A binder for this site has to cover a surface that is part oily and part charged, where leucines and aromatic rings lie among glutamates, lysine and arginines. Burying the nonpolar groups can pay, but burying a charge without a partner is costly. The target is a hemerythrin HHE cation binding domain-containing protein from Thiohalomonas denitrificans, possibly just one domain of it.

Target sequence: MDAIEFLKVDHAHVRDLVGRMTASTAEQLDLRHQLFELLRQELEIHTRIEEHLLYPVIERQGSHEQEQVRDSLEEHQEMRDRLAQLAKIDPSDQHWKQSLIEFNEVLEHHLSDEEEDLFPRARREIGSELEQMGGRMYQEKGDRLREYSLR

The starting design is a 72-residue minibinder that meets the site mainly with its second and third helices: SERKEALLARIRENIEKLRELVREGKLSHIARYRVEQIVTDAEVFGGRPDISVDFAALLVEQLEELYEDLRR

All structures and effects described here are computed predictions, and real binding may differ. Each variant is made from the current lead and compared with it.

## H29N

Binder H29, on helix 2, hydrogen-bonds to target Q34 and rests against it. How does the H29N variant bind compared with the starting design?

It is predicted to bind about as well, and the substitution is not kept. Asparagine makes both contacts, so a neutral amide can probably do what histidine does here.

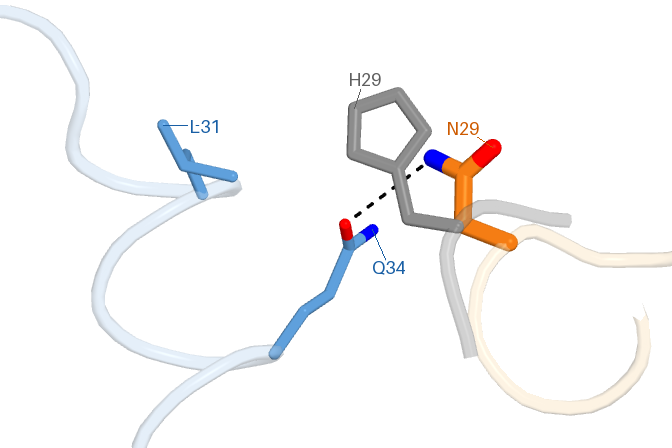
H29N is shown near target L31 and Q34, with the old side chain gray, the new one orange and target residues blue. The close-ups each come from a single predicted structure, whose polar contacts are dashed; some don't hold up in repeat predictions, and the text doesn't count them.

## I38V

Binder I38, on helix 2, touches target L145. Does I38V improve affinity?

Yes, predicted affinity improves, and this variant becomes the current lead. Valine has no steady target contact, while binder I30 gains one with target L150 and binder H29 loses its hydrogen bond. The smaller side chain may let the helix settle differently, but the contacts do not clearly explain the gain.

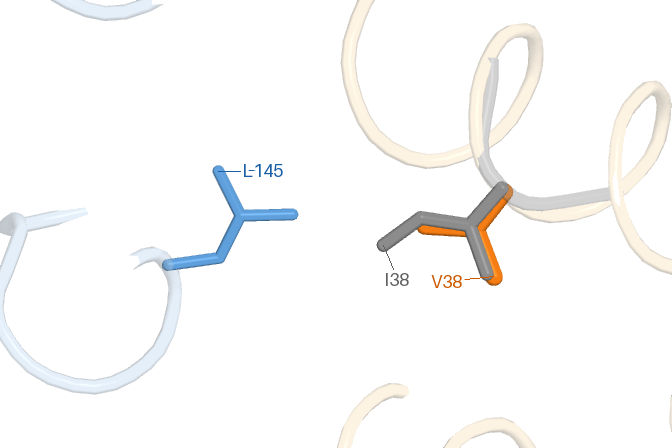
I38V is shown with target L145.

## A31S and Q37Y

On helix 2, binder A31 grazes target L150, while binder Q37 lies against target H13 and hydrogen-bonds to E42. Do A31S and Q37Y together hurt or help?

They hurt predicted binding badly. The binder takes a different pose, with serine making no steady contact and tyrosine against target V9 and H13. The ring may be too large for glutamine's polar niche, though neither substitution is tested alone.

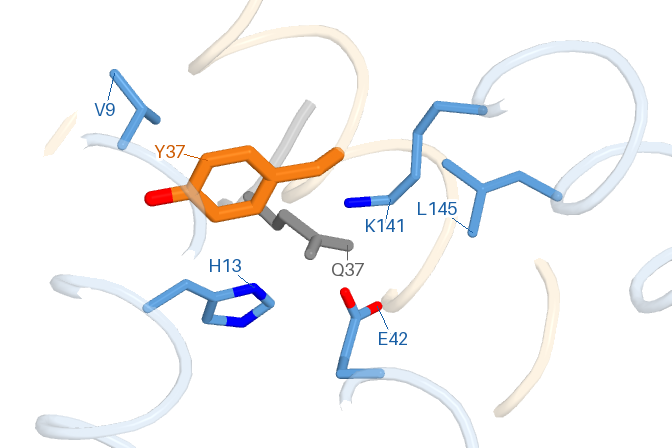
Q37Y is shown with target V9, H13, E42, K141 and L145.

## F45Y

Binder F45, on helix 2, nestles among target M1, F6, V9 and Y138. How does the F45Y variant compare with the current lead?

It is expected to bind more weakly. Tyrosine keeps three of those neighbors but loses target F6, suggesting that the added hydroxyl fits poorly in a snug, largely nonpolar pocket.

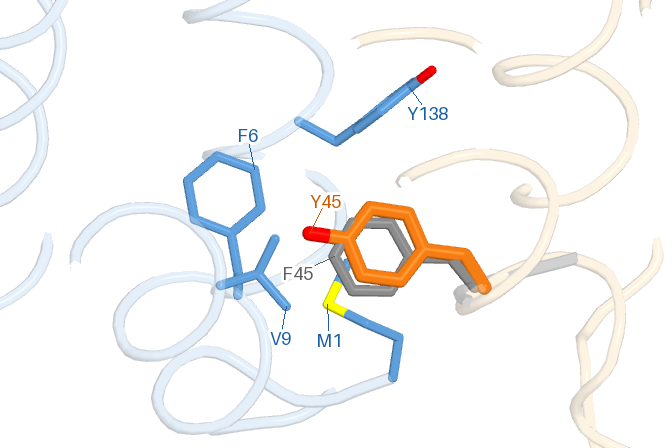
F45Y is shown with target M1, F6, V9 and Y138.

## F45R

Does F45R, which puts a charged chain in place of that same binder ring, improve affinity?

No, predicted affinity drops sharply, and no reliable binding pose emerges. Arginine probably cannot match the ring's fit, and its charge would be costly to bury.

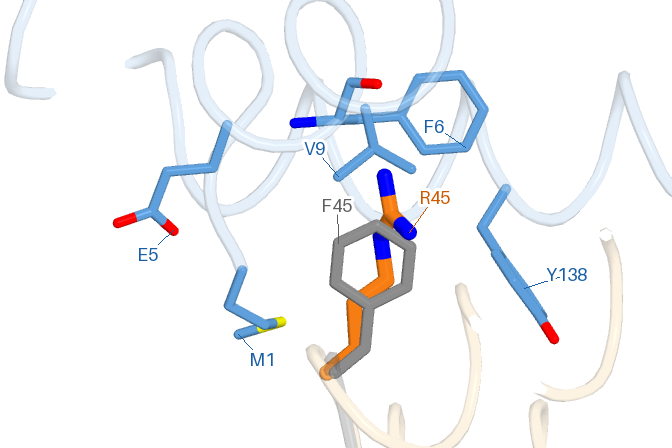
F45R is shown with target M1, E5, F6, V9 and Y138.

## I30D and Q62F

Binder I30, on helix 2, touches target Q34, L38 and L150, and binder Q62, on helix 3, touches target Y138. Does combining I30D and Q62F hurt or help?

It hurts greatly in the prediction, leaving the binder's placement uncertain. A carboxylate between two target leucines is a plausible cause, but its effect cannot be separated from that of Q62F.

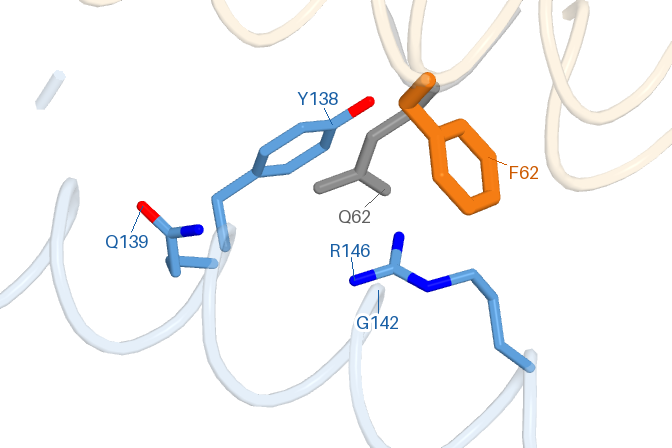
Q62F is shown with target Y138, Q139, G142 and R146, with the variant laid onto the earlier design's pose.

## D69L

Binder D69, on helix 3, only brushes target L150. How does the D69L variant bind?

It is modelled to bind more weakly than the current lead. Leucine does settle against target L150, but binder S28 loses its hydrogen bond to that residue's backbone, and binder I30 and R34 lose touch with it. The new contact may displace more useful ones.

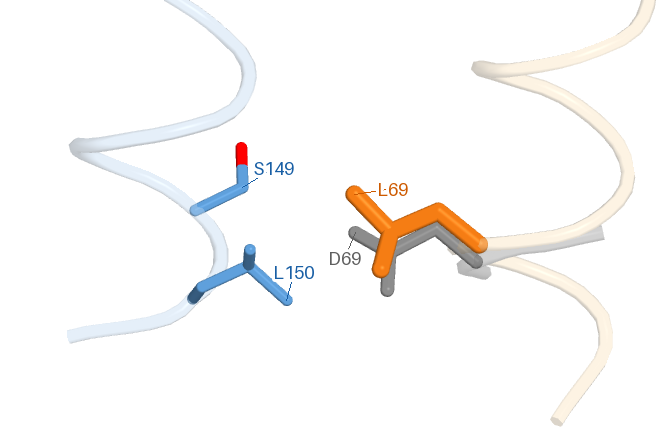
D69L is shown with target S149 and L150.

## R34K

Binder R34, on helix 2, hydrogen-bonds to target Q41 and lies along L145 and L150. Does R34K improve affinity?

No, computed affinity falls steeply. Lysine still reaches target Q41 and L145, but it lets go of target L150, as do binder S28, I30 and L70. Positive charge alone seems unable to replace arginine, though these contacts do not settle why the cost is so large.

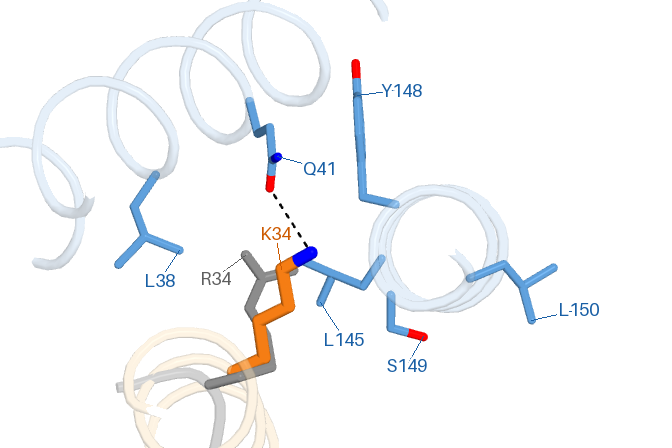
R34K is shown with target L38, Q41, L145, Y148, S149 and L150.

## F45W

Does F45W, a larger ring at the binder position facing target M1, F6, V9 and Y138, hurt or help?

It hurts predicted binding severely. Tryptophan touches the same neighbors, yet binder I30 parts from target L150 and binder T40 from target H13. The pocket is probably sized for phenylalanine, so extra bulk may shift the helix.

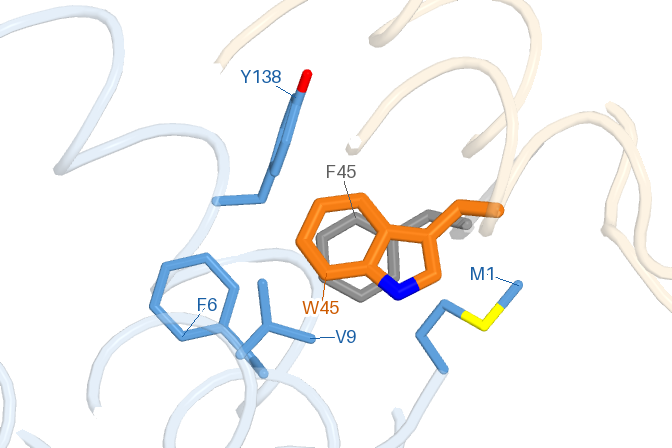
F45W is shown with target M1, F6, V9 and Y138.

## Y33F

Binder Y33, on helix 2, lies against target L17, R20 and L38 and hydrogen-bonds to the backbone of H13. How does the Y33F variant compare?

It is predicted to bind much as the current lead does, and is not carried forward. Phenylalanine gives up the hydrogen bond, keeps the packing and also touches target E42. The hydroxyl appears dispensable.

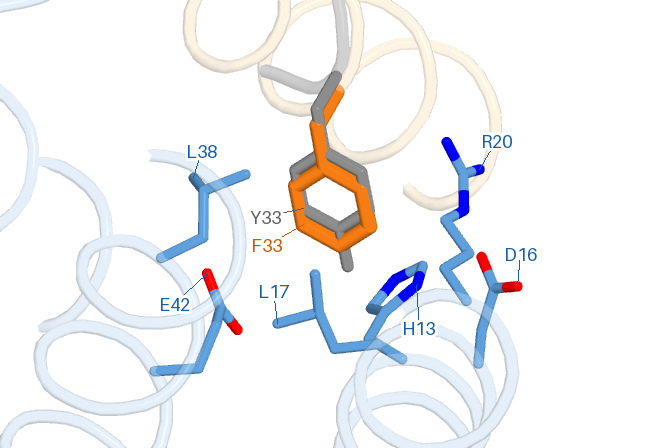
Y33F is shown with target H13, D16, L17, R20, L38 and E42.

## I30V and Q37W

Binder I30 sits against target Q34, L38 and L150, and binder Q37 meets target H13 and E42. Do I30V and Q37W together improve affinity?

No, expected affinity drops a long way, and no dependable pose is found. Tryptophan may crowd the site and cannot copy glutamine's amide, but the shorter valine could also contribute.

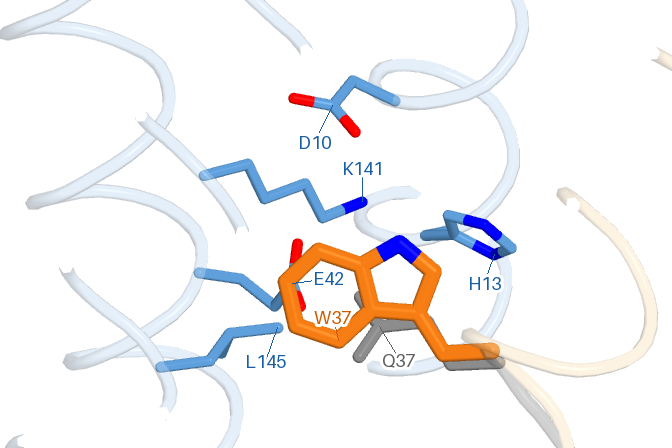
Q37W is shown with target D10, H13, E42, K141 and L145, with the variant laid onto the earlier design's pose.

## R34Y and L59M

Binder R34 contacts target Q41, L145 and L150, while binder L59, on helix 3, leans on target Y138. Do R34Y and L59M hurt or help?

Together they hurt predicted binding badly. Methionine stays on target Y138, and tyrosine keeps the bond to target Q41 while touching L38, L145 and Y148. Tyrosine, binder S28 and binder I30 all miss target L150, but neither substitution can be blamed alone.

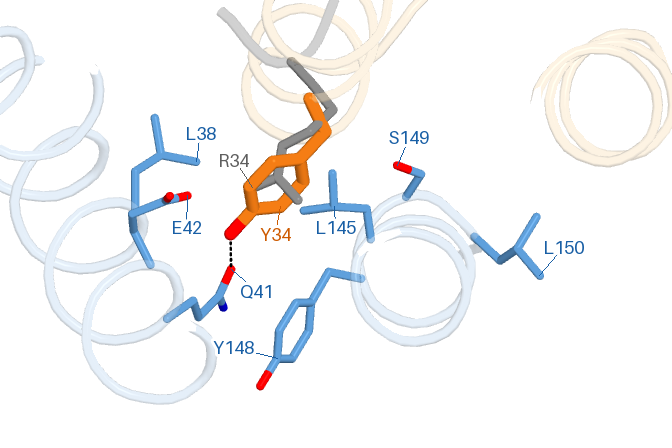
R34Y is shown with target L38, Q41, E42, L145, Y148, S149 and L150.

## R34Q

How does R34Q, which places a neutral amide where the binder's arginine meets target Q41, L145 and L150, affect binding?

The variant is computed to bind far more weakly. Glutamine loses those partners, touching target L38 and hydrogen-bonding to S149 instead. A shorter polar side chain seems a poor stand-in for arginine in the current lead.

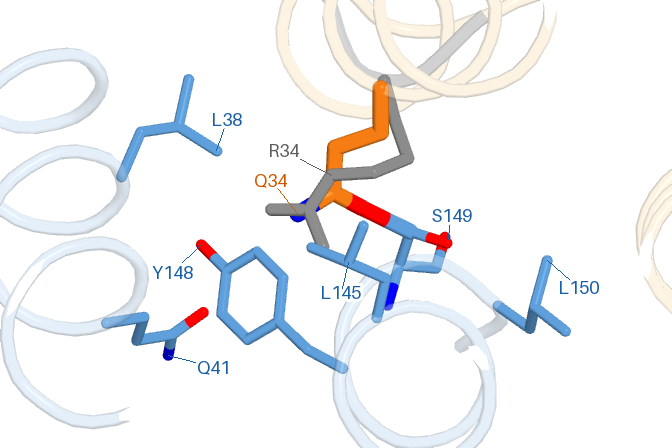
R34Q is shown with target L38, Q41, L145, Y148, S149 and L150.

## Y33T

The ring of binder Y33 spans target L17, R20 and L38. Does Y33T improve affinity?

No, predicted affinity drops. Threonine reaches only target L38, and binder Q37 loses its hydrogen bond to target E42. Since phenylalanine is tolerated here, the ring's broad surface is probably what counts.

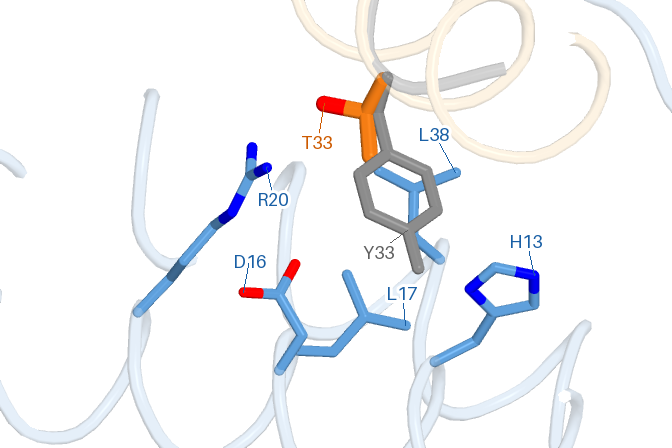
Y33T is shown with target H13, D16, L17, R20 and L38.

## H29D

In the current lead, binder H29 rests on target L31 and Q34. Does H29D hurt or help?

It is expected to hurt. Aspartate leaves target L31 and makes only glancing contact with Q34. Asparagine, similar in size, is tolerated in the starting design, so the likely trouble is a negative charge beside a nonpolar patch.

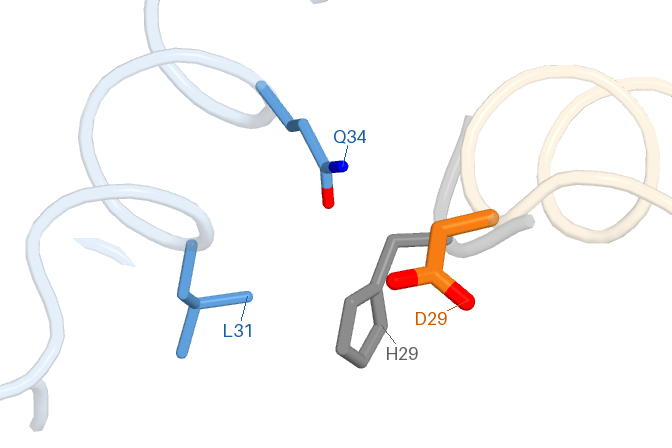
H29D is shown with target L31 and Q34.

## H29F

How does the H29F variant, with a nonpolar ring where the binder's histidine meets target L31 and Q34, compare?

It is predicted to bind more tightly and becomes the current lead. Phenylalanine keeps both neighbors and adds target L35 and L38. It probably buries a leucine patch that the polar side chains leave uncovered.

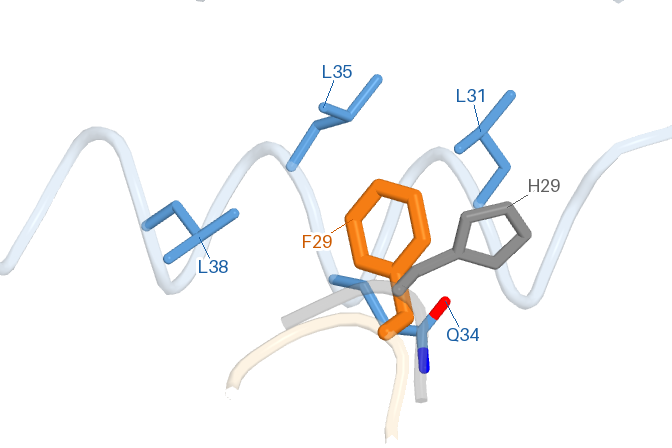
H29F is shown with target L31, Q34, L35 and L38.

## V44I and I51V

Binder V44, on helix 2, just reaches target V9, and binder I51, in a loop, has no steady target contact. Do V44I and I51V together improve affinity?

Yes, modelled affinity improves, and both enter the current lead. I44 now sits against target V9, while V51 remains out of steady contact. The extra carbon at binder position 44 may fill a gap, though the gain belongs to the pair.

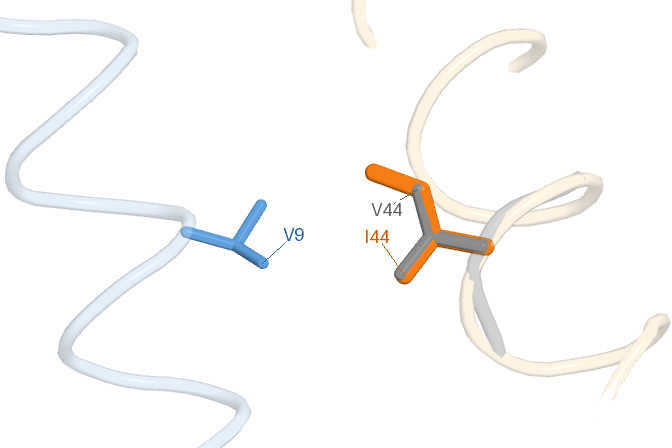
V44I is shown with target V9.

## R34L

Binder R34 now forms a salt bridge with target E42, alongside its contacts with Q41, L145 and L150. Does R34L hurt or help?

Neither, according to the prediction, and arginine stays. Leucine trades all those partners for target L38, and binder S28 loses its bond to target L150. New hydrogen bonds from binder Y33, Q37 and Q62 to target D16, K141 and D143, respectively, may compensate. The lead has changed since the other substitutions here, so the tolerance could reflect either leucine or its new surroundings.

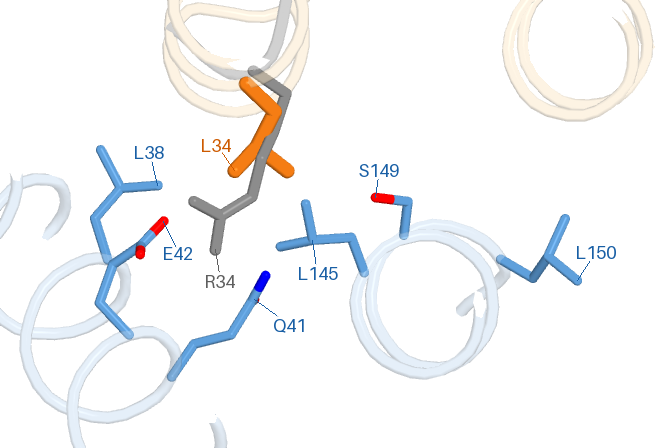
R34L is shown with target L38, Q41, E42, L145, S149 and L150.

## D41N

Binder D41, on helix 2, touches and hydrogen-bonds to target H13 and forms a salt bridge with K141. How does the D41N variant bind?

It is predicted to bind far more weakly, and in a different pose. Asparagine ends up against target L38, hydrogen-bonded to E42. Because the two side chains have nearly the same shape, the carboxylate probably helps hold the helix in register.

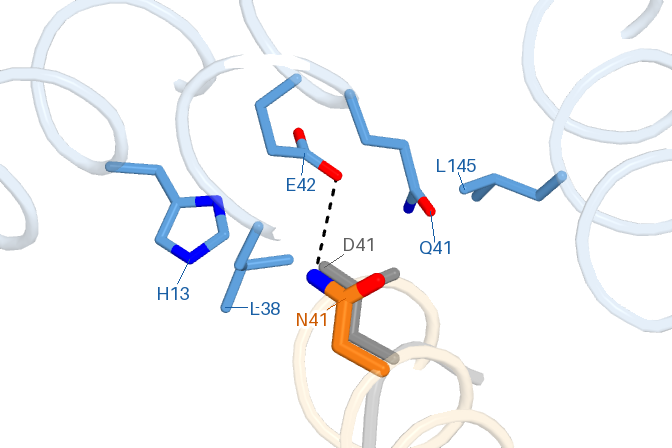
D41N is shown with target H13, L38, Q41, E42 and L145, with the old binder laid onto the new pose.

## What the predictions favor

The best design overall carries H29F, I38V, V44I and I51V. It is predicted to bind far better than the starting design, with a confidently modelled interface.

Final sequence: SERKEALLARIRENIEKLRELVREGKLSFIARYRVEQVVTDAEIFGGRPDVSVDFAALLVEQLEELYEDLRR

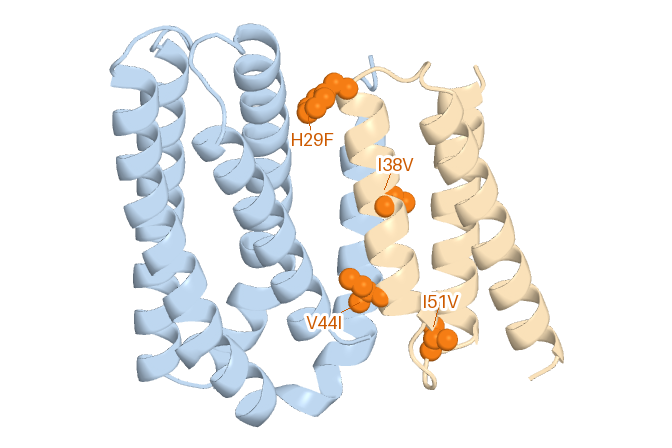
The final complex is shown with the target pale blue, the binder pale orange and the side chains that differ from the start as orange spheres.

The predictions favor a binder whose helix 2 lays well-fitted nonpolar groups on either side of a polar center. At one end, binder F29 covers the target's L31, L35 and L38 patch, I30 bridges target L38 and L150, and position 33 needs an aromatic ring, with or without a hydroxyl. At the other, phenylalanine is preferred at binder position 45, with I44 beside it on target V9. Valine is favored over isoleucine at binder position 38.

In the center, binder D41 supplies a negative charge for target H13 and K141, and binder Q37 an amide for target E42. Arginine is the best-supported choice at binder position 34, although leucine matches it in the final design. Helix 3 adds F55, L58, L59 and Q62 around target Y138 and pairs E65 with target R146.

The changes to avoid are aspartate at binder position 29, a small residue at 33, lysine or glutamine at 34, loss of the charge at 41, a larger or more polar group at 45, and leucine at 69. Large rings at binder position 37 and a charge at 30 also look unfavorable, though they appear only alongside other substitutions.